Side-chain recognition of an archaeal FeoA-like protein by an antibody Fv

The target was an archaeal protein containing a ferrous iron transporter FeoA-like domain, and the binder was an antibody Fv.

Target sequence: MRAMEKKLSEMNFDEEGTVKQIEEEFRKQIAGMGIRVGKKVRMATKQPIKGPVVVEVDKAVTSLGLGVAEKIVVEVG

Starting Fv: VH: QVQLVQSGAEVKKPGSSVKVSCKASGYTFNSYLLSWVRQAPGQGLEWIGGILPRYDATNYNAKFQGRVTITVDKSTTTAYMELSSLRSEDTAVYFCARNVTDEGGGYSVVWGQGTTVTVSS VL: DIQMTQSPSSLSASVGDRVTITCKASQSILSELAWYQQKPGKAPKFLIYAASTLSSGVPDRFSGSGSGTDFTLTISSLQPEDFATYFCQQLLIDPKTFGQGTKLEIK

Computed backbone of the complex, before any changes:
Amino acid sequence: MRAMEKKLSEMNFDEEGTVKQIEEEFRKQIAGMGIRVGKKVRMATKQPIKGPVVVEVDKAVTSLGLGVAEKIVVEVG
Amino acid sequence: QVQLVQSGAEVKKPGSSVKVSCKASGYTFNSYLLSWVRQAPGQGLEWIGGILPRYDATNYNAKFQGRVTITVDKSTTTAYMELSSLRSEDTAVYFCARNVTDEGGGYSVVWGQGTTVTVSS
Amino acid sequence: DIQMTQSPSSLSASVGDRVTITCKASQSILSELAWYQQKPGKAPKFLIYAASTLSSGVPDRFSGSGSGTDFTLTISSLQPEDFATYFCQQLLIDPKTFGQGTKLEIK
Repeated sequence: MRAMEKKLSEMNFDEEGTVKQIEEEFRKQIAGMGIRVGKKVRMATKQPIKGPVVVEVDKAVTSLGLGVAEKIVVEVG
Repeated sequence: QVQLVQSGAEVKKPGSSVKVSCKASGYTFNSYLLSWVRQAPGQGLEWIGGILPRYDATNYNAKFQGRVTITVDKSTTTAYMELSSLRSEDTAVYFCARNVTDEGGGYSVVWGQGTTVTVSS
Repeated sequence: DIQMTQSPSSLSASVGDRVTITCKASQSILSELAWYQQKPGKAPKFLIYAASTLSSGVPDRFSGSGSGTDFTLTISSLQPEDFATYFCQQLLIDPKTFGQGTKLEIK
């Protein structure tokens, strides 16, 4: 398997991935920000420890709390 | 030692526009989210929106949609917030703020000193 | 939008007192909450993130707790420099809304 899955919170700076899974509890709220299964996301900032992450989706930027970013699985590679 | 230095106070008439600047130094400007927040006199803080200079990517609070534009000049490491169709309710101190990673890898937020905008007849 | 409600709106206390300020979210924000201190005429100062993690340089008399919807900022022994307004902010999703503030005054 050439592709690998990781949590969005584990993406490296400037890495791009495709959303594969979002935990059900937050799916609606995250979709409202344009993040849904099948969307490409890019880790847009260097990640601090326990701090929020910033991602780019469809030419827009959004900031996600680390707890939500940990509930999003992306496929990279 | 991230610093954000903002432009000076402004007095504006209703219906006009204001453009506030925020000069950043100390870290790579392009790679960090820069946000704008305002505070009306005696009131709480209200998030306006933000920009990530690397991608020229923005996000705005729907309350300000259509009246606010956030831009950057990468060559001067300066962000701008322009608010149009000013009303007296827009009288506030406008702050820029930037997410940073401190020397221990922890999260922090650095604020500019604020810019007072007064909208009056 | 996630609404953040602080209580009390203001309180009076003496140097050496233990004070507690609360912040309630209109929906779960997990532990994605920050606290700020603001003195008159100054920009806010970042205190706490992830509900309980002190930012670098913040005195350990400040502590935060809570998860889900209910959060608490505690100052264990007030110092003269702690009289200020305190704000919470949810960091879960945009727009990053703030509580209305709690003014802590000298008794």

The site ran from F13 and D14, across a loop containing P48 to P52 and a strand from A60 to L64, to G65 and the helical residues F26, M33, G67 and K71. Target residues carry no prefix, while H: and L: mark the binder's heavy and light chains, each numbered sequentially. All structures and binding outcomes here were predicted by computer, and none was measured. Each design was made from, and compared with, the best so far, called the baseline.

The first design combined H:Y55->T/L:E32->F. H:Y55 had hydrogen-bonded to D14 and rested against R42, A44 and E56, while L:E32 had touched G65 and bonded to the backbone of L66 and G67. The pair appeared strongly detrimental to predicted binding. The Fv could not be placed reliably on the target, so neither substitution could be singled out.

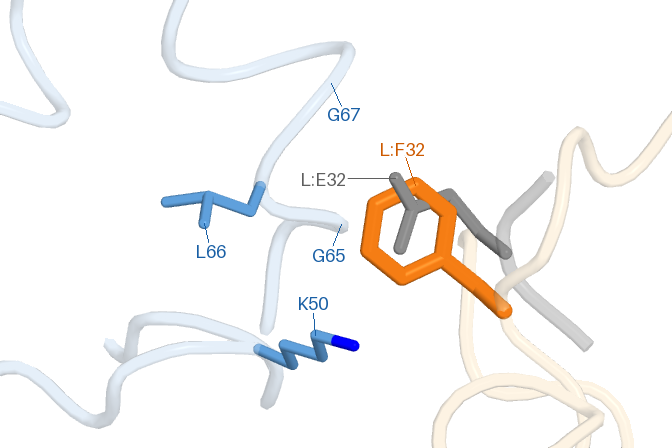
L:E32->F, with the old side chain gray, the new one orange, and target residues K50, G65, L66 and G67 blue. The close-ups each come from a single predicted structure, whose polar contacts are dashed; the text follows the consensus of the predictions, so the two can differ.

H:Y107->V replaced a CDR-H3 ring that lay against P48, G51 and P52. Predicted binding deteriorated. Valine only grazed G51, and the backbone hydrogen bond between H:G105 and I49 disappeared. Aromatic rings stack well on prolines, and valine was probably too short to cover this loop.

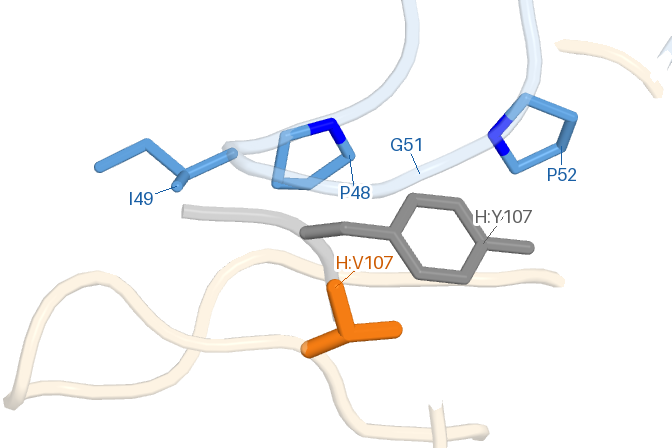
H:Y107->V beside P48, I49, G51 and P52.

L:L92->I altered a CDR-L3 residue that touched V68 and bonded, backbone to backbone, with G65. The binder's modelled hold was essentially unchanged, and leucine stayed. Isoleucine made the same contacts, as might be expected of an equally hydrophobic isomer.

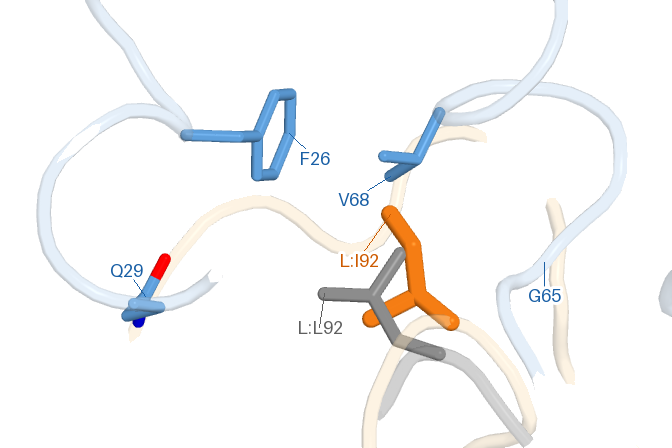
L:L92->I beside F26, Q29, G65 and V68.

H:Y107->M/L:E32->K changed both the ring on the proline loop and the glutamate at L66 and G67. The variant was dropped, being predicted to bind far worse. No dependable binding geometry emerged. Lysine cannot accept hydrogen bonds as glutamate does, but its effect could not be separated from the loss of the ring.

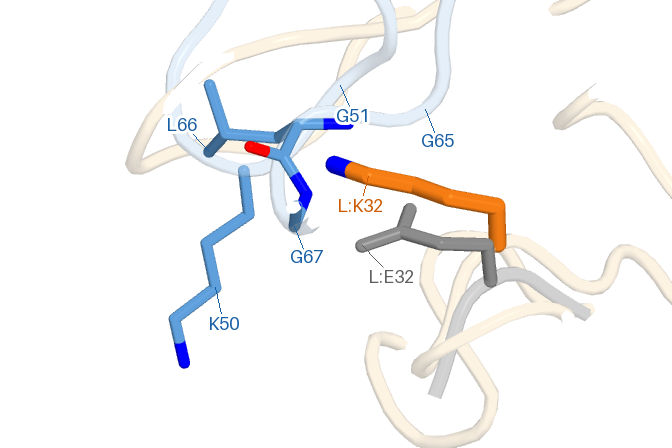
L:E32->K, laid onto the earlier design's pose, near K50, G65, L66 and G67.

L:L91->Y replaced a CDR-L3 leucine whose only contact was a backbone hydrogen bond with G65. For predicted binding it was beneficial, and it became the baseline. Tyrosine kept that bond and reached P52, although L:E32 no longer packed against L66. The gain probably came from laying another ring against the proline loop.

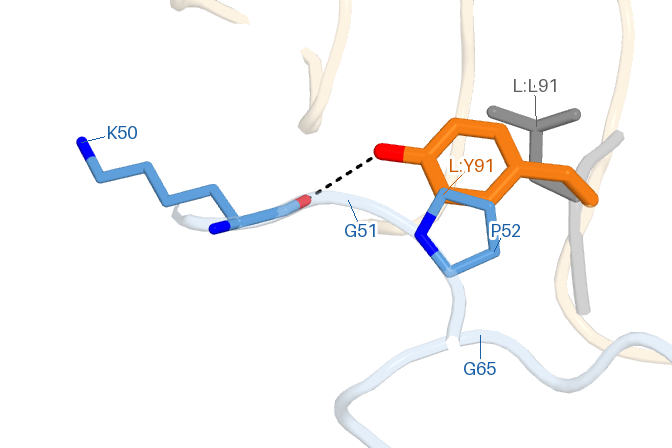
L:L91->Y beside K50, G51, P52 and G65.

H:Y55->L removed the CDR-H2 tyrosine that bonded to D14 and touched R42 and E56. The prediction was a gain, and the substitution was carried forward. Leucine retained only the E56 contact, while L:Q27 met Q29 elsewhere. The tyrosine's hydrogen bond was apparently dispensable, though the contacts did not explain the improvement.

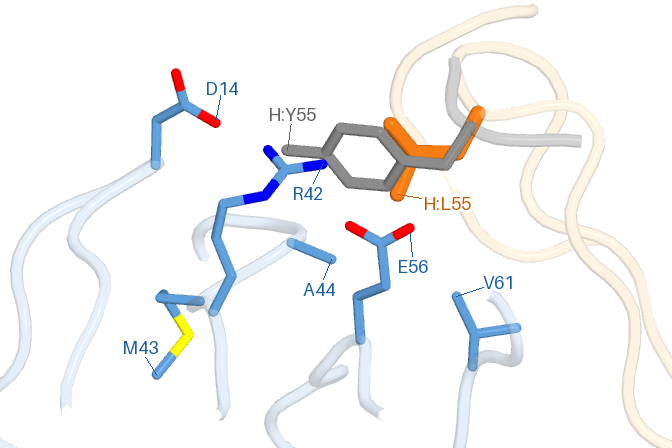
H:Y55->L beside D14, R42, A44 and E56.

L:E32->Y exchanged the CDR-L1 glutamate, which now touched G65 and bonded to the G67 backbone. It appeared detrimental to computed binding. Tyrosine bonded to the backbone of both L66 and G67, but L:Y91 lost its bond to G65, L:L30 left K71, and H:L33 left V54. The bulky ring may have displaced its neighbours.

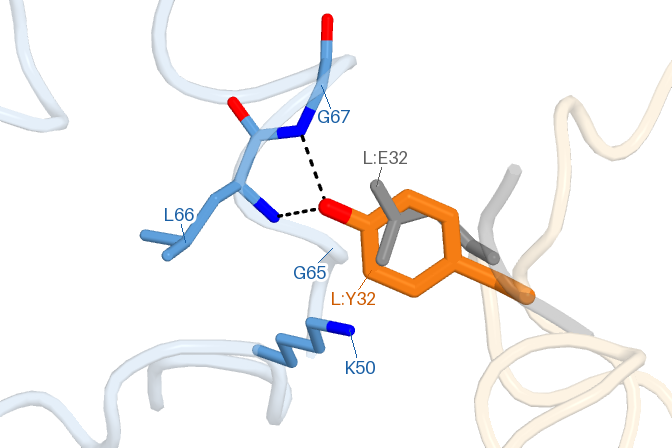
L:E32->Y beside K50, G65, L66 and G67.

H:T101->V changed a CDR-H3 threonine that just brushed P48. Predicted binding held about steady, and the baseline stood. Valine sat more fully against P48, but the two side chains are so alike in shape that this probably added little.

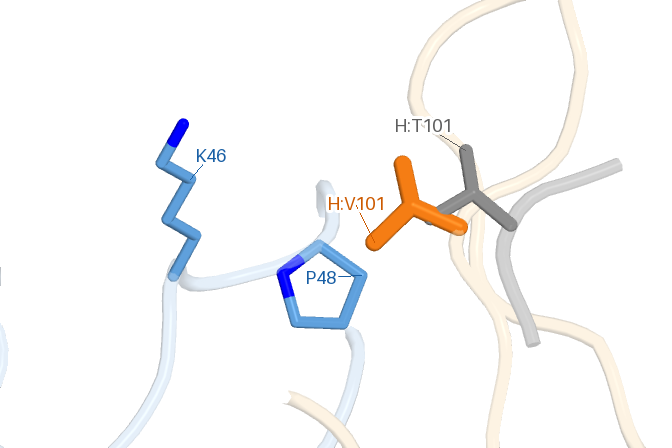
H:T101->V beside K46 and P48.

L:E32->Y/L:Y49->L altered the glutamate at G65 and G67 together with a framework tyrosine lying against K50. The modelled hold was far weaker. Leucine still touched K50 and the new tyrosine covered G65 to G67, but the L:Y91 bond to G65 and the L:L30 contact with K71 were again lost. Since L:E32->Y alone had cost less, the ring of L:Y49 probably mattered, at least in this setting.

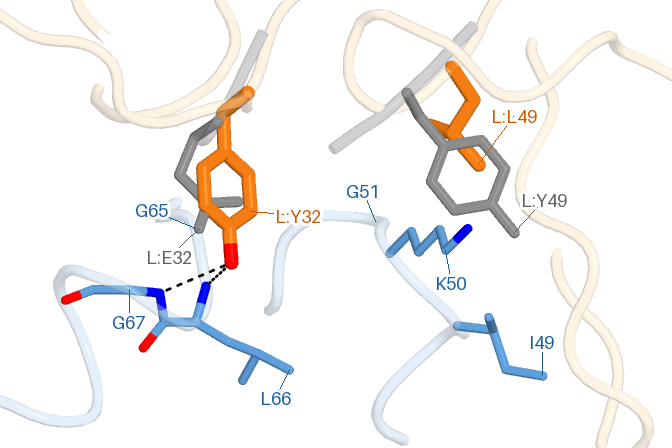
L:E32->Y/L:Y49->L near I49 to G51 and G65 to G67.

L:D94->T replaced a CDR-L3 aspartate that hydrogen-bonded to T62 and the S63 backbone. The variant brought no clear predicted gain or loss and was set aside. Threonine only skimmed M33 and S63. New contacts elsewhere, including H:L52 with T45, may have compensated, or the original bonds may have been worth little more than bonds to water.

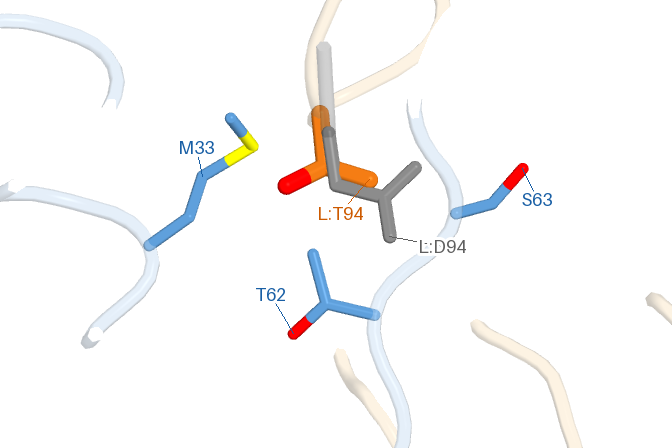
L:D94->T beside M33, T62 and S63.

L:E32->F, this time alone, removed the carboxylate next to G65 and G67. For predicted binding it was detrimental. Phenylalanine lay across G65 to G67 without hydrogen bonding. Despite new contacts elsewhere, L:Y91 lost its G65 bond and L:L30 lost K71, as with tyrosine, again suggesting that a ring crowded this position.

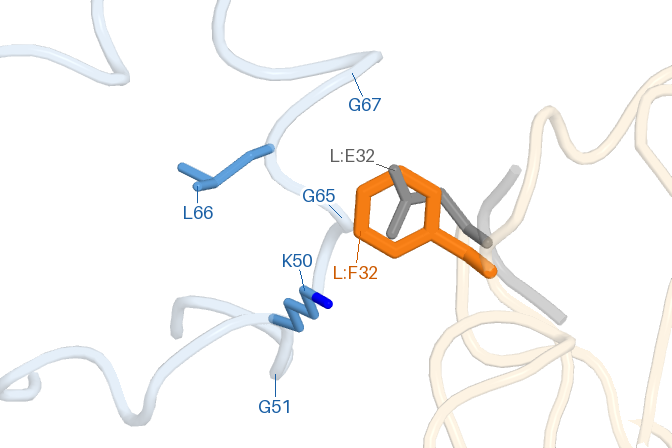
L:E32->F beside K50, G51 and G65 to G67.

H:G106->V added a side chain to a CDR-H3 position with no lasting target contact. The prediction was essentially no change, and glycine stayed. Valine found no steady partner either, and contacts gained and lost elsewhere apparently balanced out.

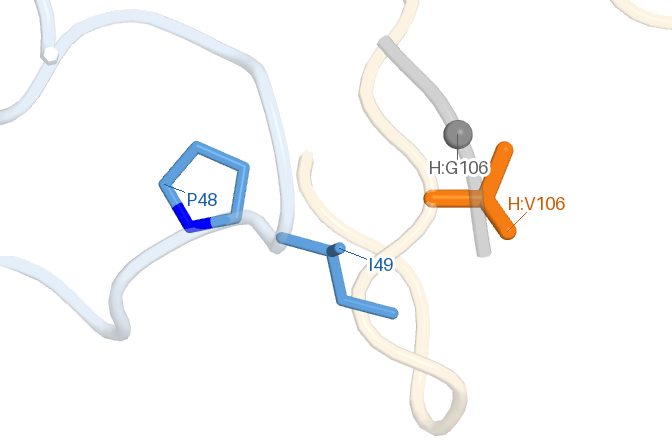
H:G106->V near P48 and I49.

H:G104->S/L:L30->F changed a CDR-H3 glycine without stable contacts and a CDR-L1 leucine set against F26, G67 and K71. The pair appeared beneficial to predicted binding and became the baseline. Serine lightly touched I49, phenylalanine kept the leucine's partners, and L:Y91 gained a bond to the K50 backbone. A ring may fit better between F26 and the aliphatic stem of K71, but neither substitution was tested alone.

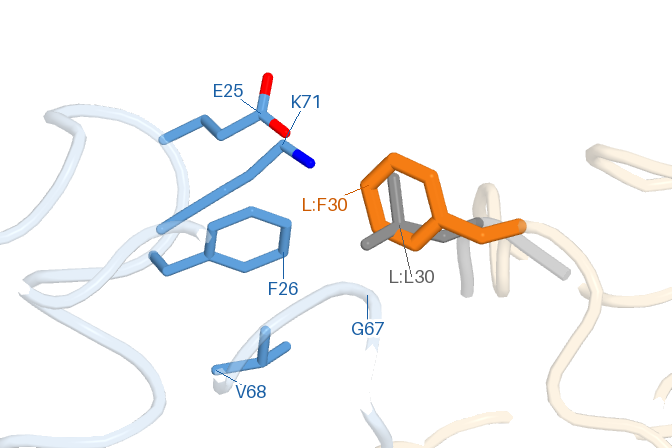
L:L30->F beside F26, G67, V68 and K71.

H:A57->S/L:Y91->L altered a CDR-H2 alanine against A60 and V61 and the tyrosine that engaged K50, G51, P52 and G65. Computed binding deteriorated sharply. Serine kept the alanine's contacts and bonded to the K59 backbone, whereas leucine retained only the G65 bond. H:G105, L:A50 and L:T53 also let go of the proline loop. Loss of the ring was the likelier cause, given its earlier benefit, though serine may have contributed.

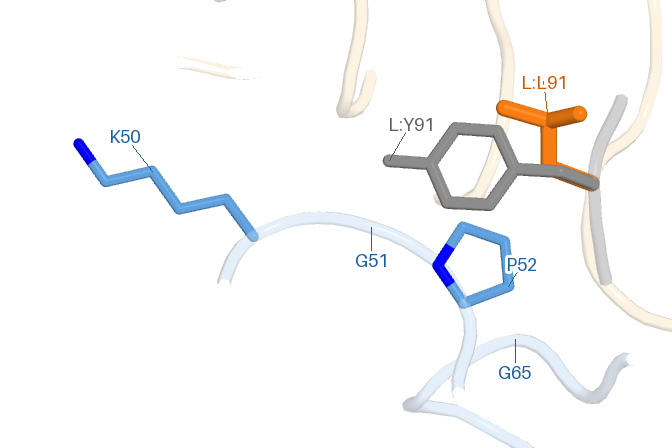
L:Y91->L beside K50, G51, P52 and G65.

H:Y107->P/L:F30->N removed the ring on P48, G51 and P52 and the ring on F26, G67 and K71. The predicted hold was weaker. Proline kept only P48, asparagine kept only G67, and L:Y91 lost K50 and G51. Thinner packing at either patch could have been responsible.

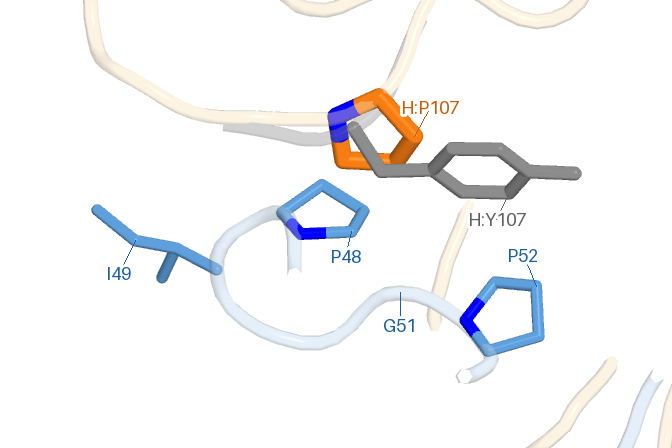
H:Y107->P beside P48, I49, G51 and P52.

H:Y107->H/L:D94->R changed the same tyrosine on the proline loop and the aspartate bonded to T62 and S63. The variant was dropped, with far worse binding predicted. Histidine made only glancing contact with the loop, arginine traded the hydrogen bonds for contact with M33, and L:Y91 again lost K50 and G51. The smaller, more polar ring probably covered the loop poorly, although arginine's share was unknown.

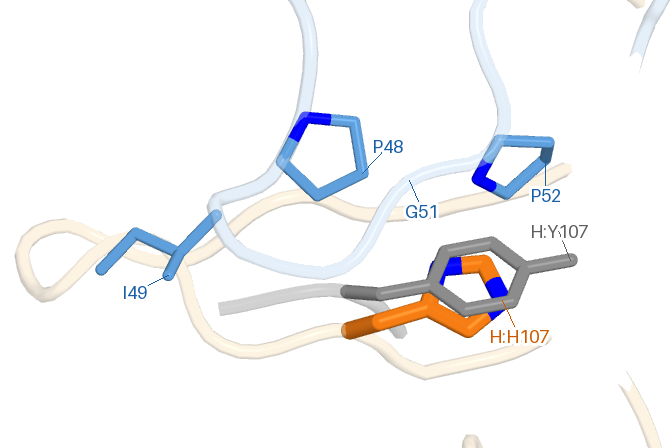
H:Y107->H beside P48, I49, G51 and P52.

H:S31->I/L:K96->Y replaced residues in CDR-H1 and CDR-L3 that scarcely reached T45 and S63, respectively. For modelled binding the pair was detrimental. Isoleucine grazed T45 and K46, and tyrosine both packed against and hydrogen-bonded to S63. These added contacts did not explain the loss.

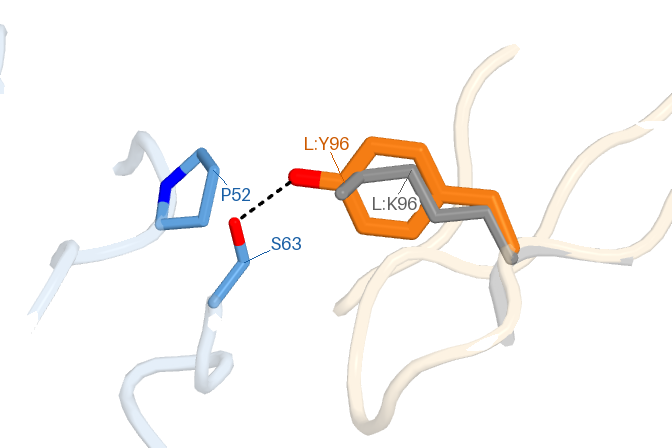
L:K96->Y beside P52 and S63.

H:T101->V was made again on the newer baseline, where threonine already rested on P48. The prediction was again no appreciable change, and threonine stayed. Valine made the same contact, suggesting that the hydroxyl mattered little.

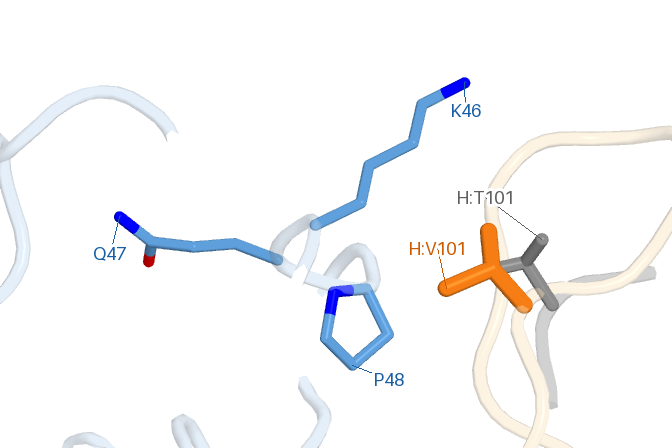
H:T101->V beside K46, Q47 and P48.

The best design therefore carried H:Y55->L/H:G104->S/L:L30->F/L:L91->Y. It was predicted to bind far better than the starting Fv, with a confidently modelled interface.

Final Fv: VH: QVQLVQSGAEVKKPGSSVKVSCKASGYTFNSYLLSWVRQAPGQGLEWIGGILPRLDATNYNAKFQGRVTITVDKSTTTAYMELSSLRSEDTAVYFCARNVTDESGGYSVVWGQGTTVTVSS VL: DIQMTQSPSSLSASVGDRVTITCKASQSIFSELAWYQQKPGKAPKFLIYAASTLSSGVPDRFSGSGSGTDFTLTISSLQPEDFATYFCQQYLIDPKTFGQGTKLEIK

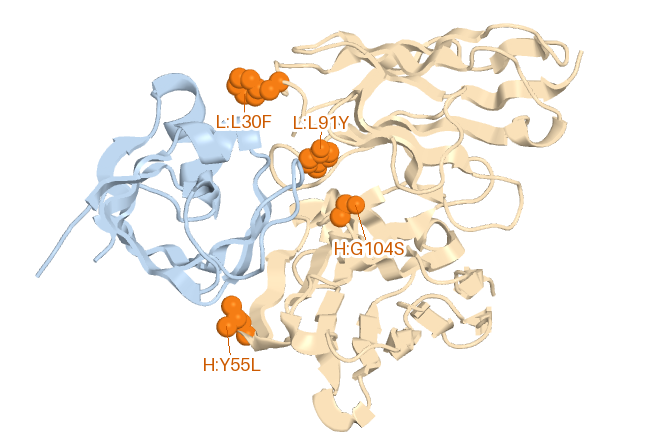
The whole final complex, with the target pale blue, the binder pale orange and the side chains that differ from the start as orange spheres.

The predictions favored tyrosines at H:107 and L:91 covering the target's P48 to P52 loop, probably supported by L:Y49 against K50. They favored glutamate at L:32, beside the G67 backbone, with the backbone bonds from L:Y91 and L:L92 to G65 intact. Leucine was preferred to tyrosine at H:55, and phenylalanine at L:30, against F26 and K71, was favored jointly with serine at H:104. The salt bridge from H:R54 to D14 and the packing of H:L52 against V61 were present in both the starting and final models but were never tested.

The substitutions tried at H:101, H:106 and L:92, and threonine at L:94, made little predicted difference. The changes to avoid, by these predictions, were an aromatic ring at L:32 and smaller side chains in place of the tyrosines on the proline loop.